The target is an MmcQ/YjbR family DNA-binding protein from Parvularculaceae. Its site spans several strands and the neighbouring loops and helix, mixing aromatic side chains with positively charged ones.

Target sequence: MQSPGANGRNCGLATPALEKPMPSKRLLAAQEKLRRYGLTLPEAFEDHPWGHIALKVRKKAFVFLSGTEFHEGKLRITVKLPRSGEIVKETLPYVEAAGYGLGRSGWITARFAPKDRIDIAMLCDWIDQSYVAIAPKKLGALVAAHRRGES

The starting binder, a helical miniprotein of 66 residues: QKFLASLSPEMKKEYEKMQKRLQKKKNKYEAAIASGGSESLIEDLEDIFAELSVRFEFFMEKLEDL

Backbone model:
């Protein structure tokens, strides 16, 4: 006489309530890759408005990142995409126009939850486009040439 | 509004300061367009306004998290 073994794994316990958790390690690593990439661009430097990250060239920001505090636990990146901004806003569900009235200018914001797929290569291409749009033309031309493999 | 009434006096003061700076830069940008300013001037003002706008968005997110 044999009862079937019900393996009573108790998977019903919920994790404790929402406190202000530390940002996801995966999202922090993604942010670090994007920050480091942006800082490789000519004369790029980092500023921390309100604890966020701004990557700048010659007094103008070309990338904003969440920094140390992630709103709703999501990684945010904000960049200027003069050519592709309208298309990415319309086709990618995680993209919105940035700022108060800035959508016309191509500024967009992307937000990623901890489990979202994050295409680092695409985001680095966005950082390049934003840099070219913001930097003095001479510096932007160096980045544009490197992106296309021109030598 | 109701959200602003819930802020501490110091946070409300900072909110109003940022709003004034943002509005001032927006007005300057719009005035440059209306007066037929150079493309270079308009582009610079747009980028300055954009940066302030994004900083304000991050500030609002921080307030919502408090």
């Amino acid at each position: 006489m044999q009862s079937p073994g019900a393996n009573g794994r108790n998977c019903g316990l919920a994790t404790p309530a929402l406190e202000k958790p530390m940002p996801s390690k995966r999202l922090l690593a993604a942010q670090e890759k994007l920050r480091r990439y942006g800082l490789t661009l000519p004369e790029a430097f980092e500023d921390h408005p309100w604890g966020h990250i701004a990557l700048k060239v010659r007094k103008k920001a070309f990338v904003f990142l969440s920094g140390t505090e992630f709103h709703e636990g999501k990684l945010r990146i904000t960049v200027k995409l003069p050519r592709s901004g309208e298309i990415v806003k319309e086709t990618l569900p995680y993209v919105e126009a940035a700022g108060y009235g800035l959508g016309r200018s191509g500024w967009i914001t992307a937000r990623f939850a901890p489990k979202d797929r994050i295409d680092i290569a695409m985001l680095c291409d966005w950082i390049d486009q934003s840099y070219v749009a913001i930097a003095p033309k001479k510096l932007g031309a160096l980045v544009a040439a490197h992106r296309r493999g021109e030598s | 509004q109701k959200f602003l009434a819930s802020l501490s006096p110091e946070m409300k003061k900072e909110y109003e300061k940022m709003q004034k700076r943002l509005q001032k830069k927006k007005n300057k940008y719009e005035a440059a367009i209306a007066s037929g300013g150079s493309e270079s001037l308009i582009e610079d003002l747009e980028d300055i306004f954009a940066e302030l706008s994004v900083r304000f968005e991050f500030f609002m997110e921080k307030l919502e998290d408090l």

All structures and effects on binding described here are computed, not measured.

The first mutant combines E14R and F49V. Binder E14 rests against target W50, and binder F49 against target L102. The modelled interaction stays about the same, so the starting design is kept. R14 still meets W50, while V49 only grazes target Y100. Neither the acid nor the ring seems essential.

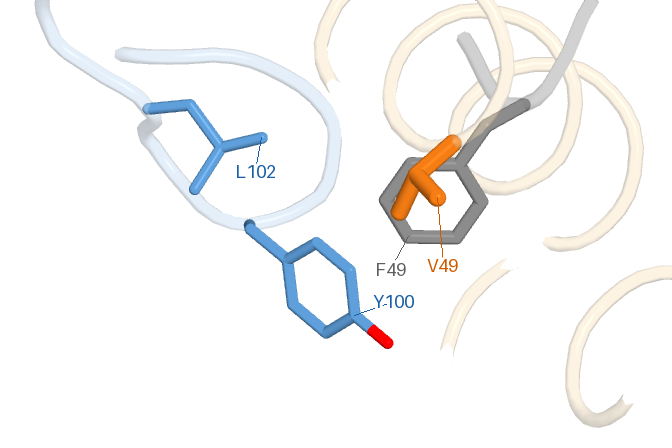
F49V beside target Y100 and L102, with the old side chain gray, the new one orange and target residues blue. Throughout, dashed lines are the polar contacts of just the one model drawn; the text goes by what most predictions agree on, which may be fewer bonds.

E14L and F49D alter the same contacts with target W50 and L102. This time the modelled interaction gets weaker. L14 holds on to W50, but D49 hardly reaches L102, and binder V54 and F58 lose some packing. A charge beside a hydrophobic leucine may be costly, though the two changes are not tested separately.

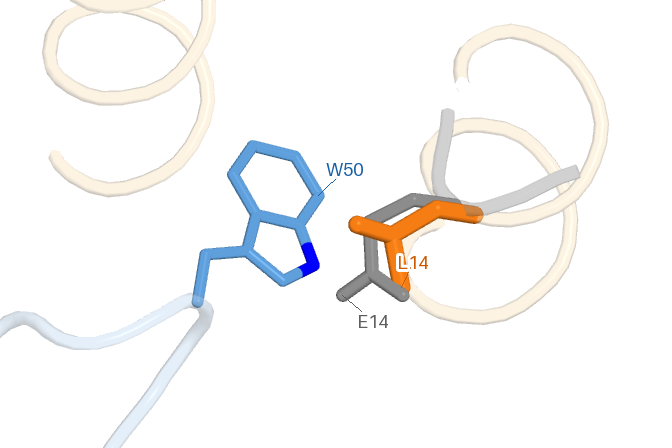
E14L beside target W50, with the old binder laid onto the new pose.

Next, D44F replaces a salt bridge to target K60, and V54I enlarges a residue lying against target F64 and T78. Predicted binding is little changed. F44 barely meets K60, while I54 additionally reaches target A98 and W107. The extra packing may offset the lost charge pair.

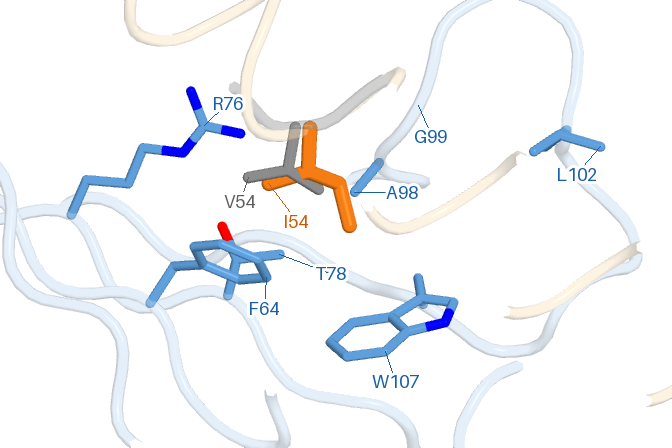
V54I among target F64, T78, A98 and W107.

D47K and E57R reverse two charges on the binder's third helix. D47 forms salt bridges with target K60 and K80, while E57 pairs with target R76, hydrogen-bonds to the G99 backbone and touches Y100. The modelled interaction becomes far weaker, and the binder can no longer be placed reliably. Repulsion from the target's lysines and arginine is a likely cause.

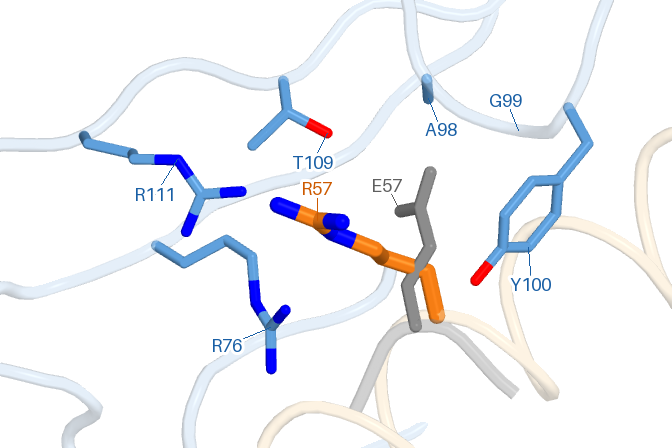
E57R near target R76, G99, Y100 and R111.

On the second helix, M18K changes a methionine that leans on target W50. The modelled interaction holds steady. The lysine scarcely touches the ring, which suggests that this contact contributes little.

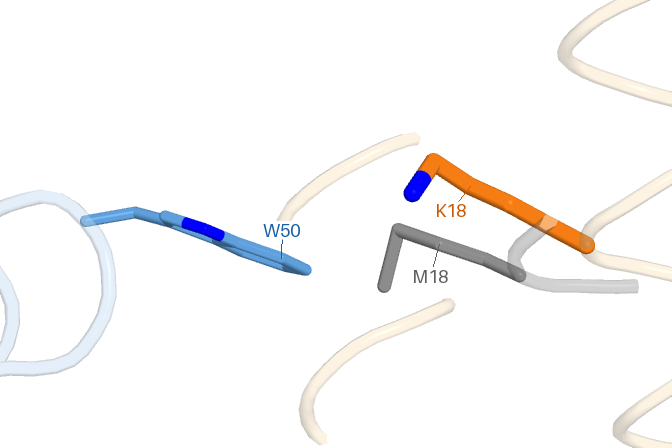
M18K beside target W50.

M18I puts a branched side chain in place of that same methionine at target W50. Again, predicted strength is essentially unchanged. Isoleucine preserves the contact yet fares much like lysine, so the position appears tolerant.

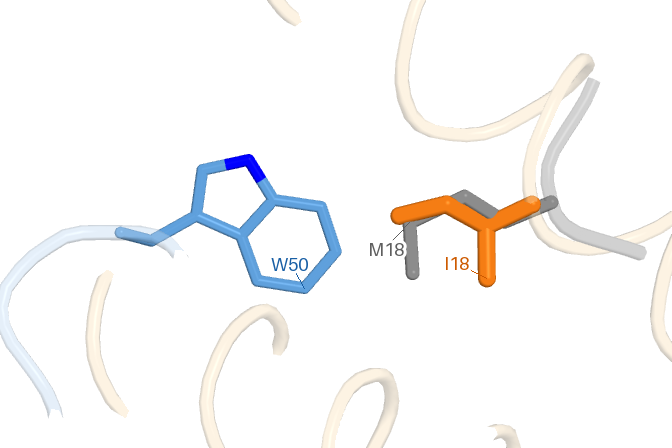
M18I beside target W50.

D47E lengthens the acid that bridges target K60 and K80, and E61L removes one that pairs with target R76 and R111 and touches H71. The result is a weaker modelled interaction. E47 still lies against K60, and L61 against H71 and R76, but neither makes a salt bridge. Those losses probably matter, and they show that keeping a charge need not keep its pairing.

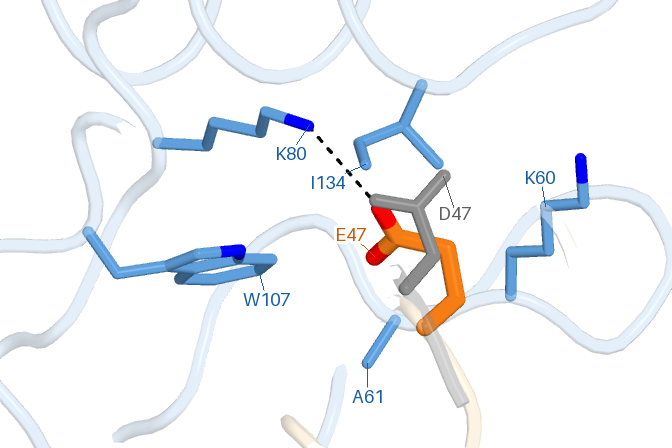
D47E near target K60, K80 and I134.

E57W and E61H bring rings to the two binder positions whose acids pair with target R76. Predicted binding weakens sharply, with no dependable pose from which to read contacts. Both mutants that replace E57 end this way, hinting that it is an anchor, although each also removes another acid.

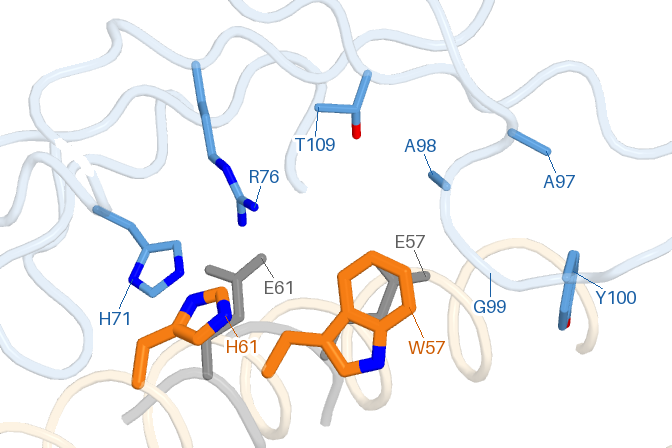
E57W and E61H near target H71, R76 and Y100.

E14D shortens the side chain at target W50, while V54M lengthens the one at target F64 and T78. There is no clear change in the modelled interaction. Both new residues keep those partners. Binder E57 trades its contacts with target G99 and Y100 for a salt bridge to R111, so the interface seems able to adjust.

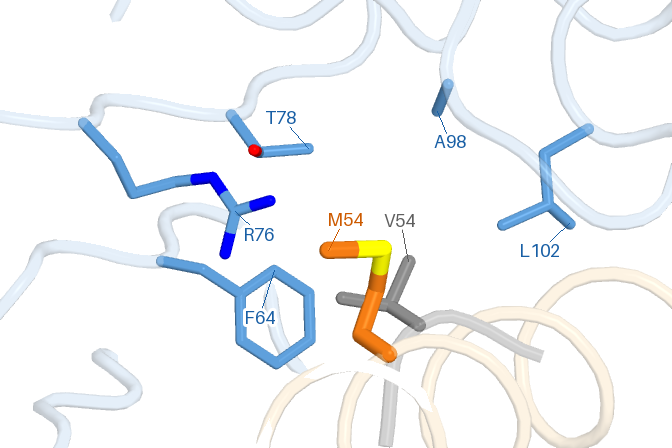
V54M near target F64 and T78.

M18V trims the residue touching target W50, and A50W greatly enlarges an alanine facing target W107. Together they weaken the modelled interaction. V18 has no lasting contact, and the binder's new tryptophan lies against target A98, G99 and W107. Since position 18 tolerates other changes, an awkward fit of the large ring is the likelier explanation.

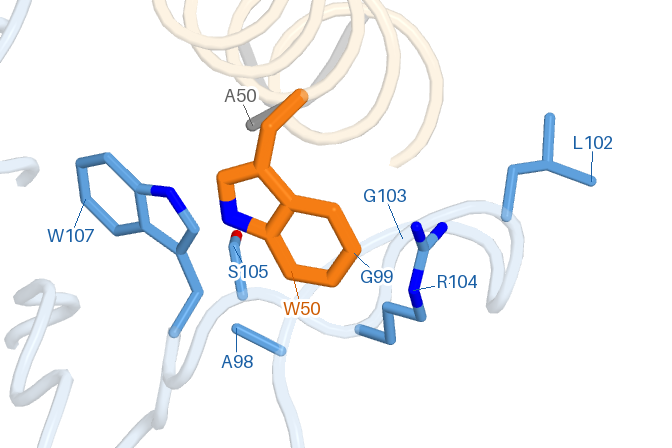
A50W near target A98, G99 and W107.

A50M, on its own, replaces the same alanine at target W107. The modelled interaction gets stronger, and this becomes the best design so far. M50 touches target F64 and L102 as well as W107. The pose shifts, with binder E46 taking over the salt bridge to target K80 from binder D47 and hydrogen-bonding to W107. Flexible methionine probably fills a hydrophobic space that alanine leaves empty and rigid tryptophan fits poorly.

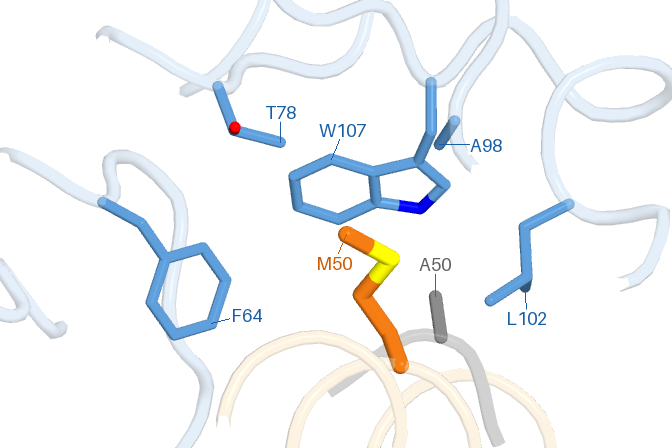
A50M among target F64, L102 and W107.

With M50 retained, E61D shortens the acid contacting target H71 and R76, and D65N neutralizes one that hydrogen-bonds to H71. The modelled interaction weakens, so both are dropped. D61 still touches H71 but loses the R76 salt bridge, N65 only brushes H71, and binder E64 also loses its hydrogen bond there. Reach and charge may both count at this end of the helix.

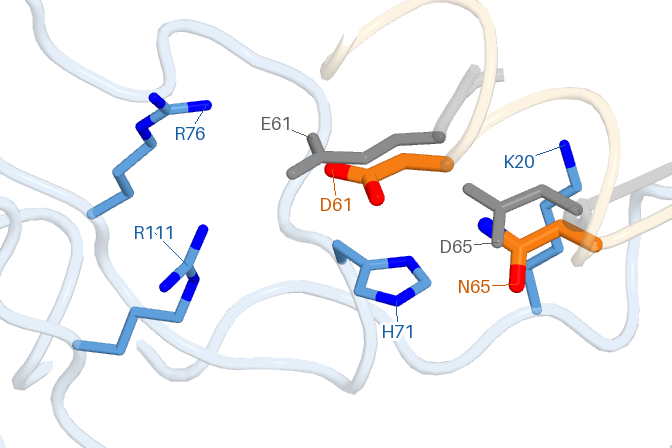
E61D and D65N near target H71, R76 and R111.

E43M changes a residue that skims target K60, and F58N replaces a ring set against target W50, H52 and R76. A much weaker modelled interaction follows. M43 hardly touches the target, while N58 keeps W50 and H52 and hydrogen-bonds to the latter. The binder shifts, and its E46 loses target K80 and W107. Removing the large hydrophobic ring is the more plausible cause, but it is not isolated.

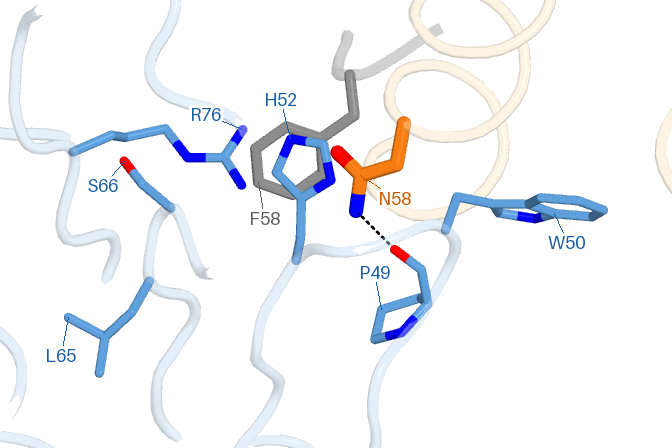
F58N near target W50, H52 and R76.

Y29W enlarges a second-helix residue that just reaches target S105, and D47S shrinks one that now simply rests on target K60. The pair strengthens the modelled interaction and joins M50 in the best design so far. W29 spreads over target G101, L102 and R104, S47 stays against K60, and binder E46 gains a hydrogen bond to S105. The broader ring may supply the gain, while an acid that has already lost its salt bridge to target K80 may be easy to give up.

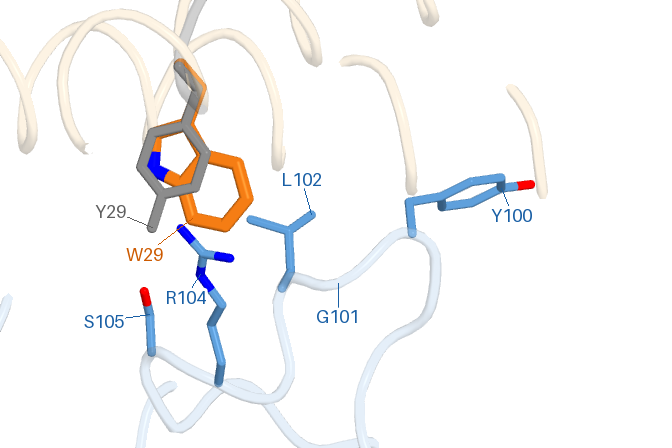
Y29W beside target G101, L102 and R104.

F49H alters the ring lying on target Y100 and L102, and R55N shortens a residue touching target W50. The modelled interaction grows stronger, and both changes are carried forward. H49 keeps L102 and hydrogen-bonds to the Y100 backbone, while N55 keeps W50 and hydrogen-bonds to target H52. Elsewhere, binder K62 gains a salt bridge to target E69. Adding polar bonds while retaining packing probably helps, though the credit cannot be divided.

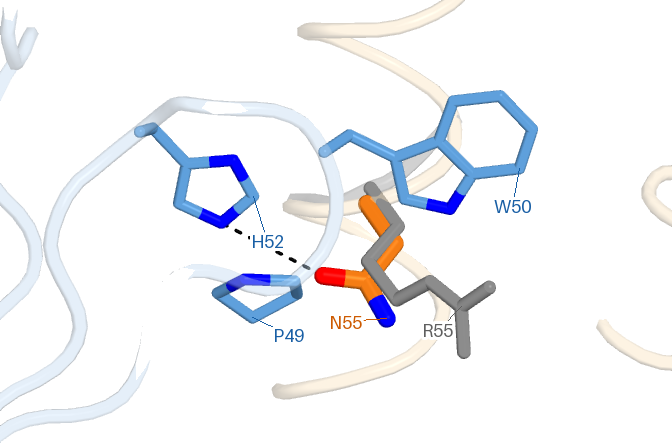
R55N near target P49, W50 and H52.

K62R exchanges the lysine paired with target E69 for another positive residue. Predicted binding remains level, and the lysine stays. Arginine makes the same salt bridge, so either side chain appears to serve.

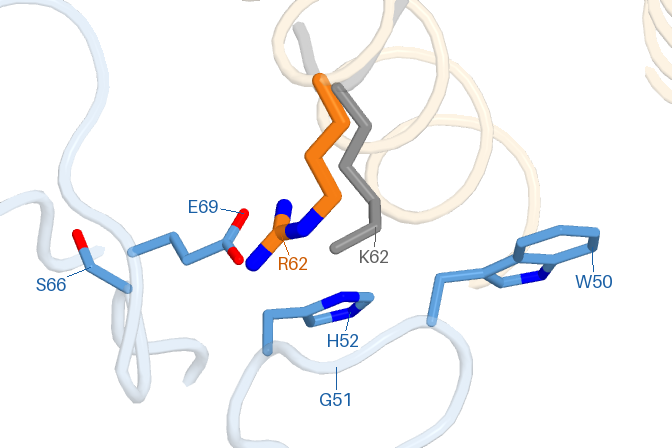
K62R near target E69.

The best design overall carries Y29W, D47S, F49H, A50M and R55N. Its modelled interaction is far stronger than that of the starting binder, and its interface is predicted with confidence.

Final sequence: QKFLASLSPEMKKEYEKMQKRLQKKKNKWEAAIASGGSESLIEDLESIHMELSVNFEFFMEKLEDL

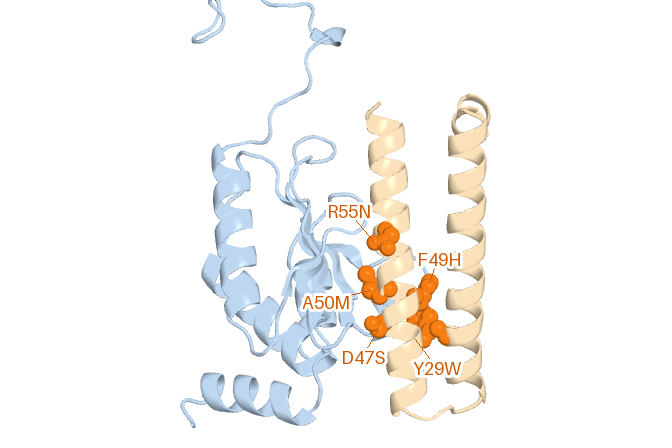
The whole final complex, with the target pale blue, the binder pale orange and the changed side chains as orange spheres.

For this target, the predictions favor a helix with a hydrophobic centre flanked by acids. The clearest preference is for flexible methionine at binder position 50, against target F64, L102 and W107. Paired changes also support a broad aromatic ring at binder position 29, phenylalanine at 58, and side chains that both pack and hydrogen-bond at 49 and 55, with serine accepted at 47. Glutamates at binder positions 46, 57 and 61 suit target K80, R76 and H71 respectively, while positions 14, 18, 54 and 62 allow some variety.

The predictions argue against placing positive charges opposite the target's basic residues, replacing the glutamates at binder positions 57 and 61, or using aspartate at 49, tryptophan at 50 or a small polar residue at 58. Each of these cautions rests on mutants with paired changes.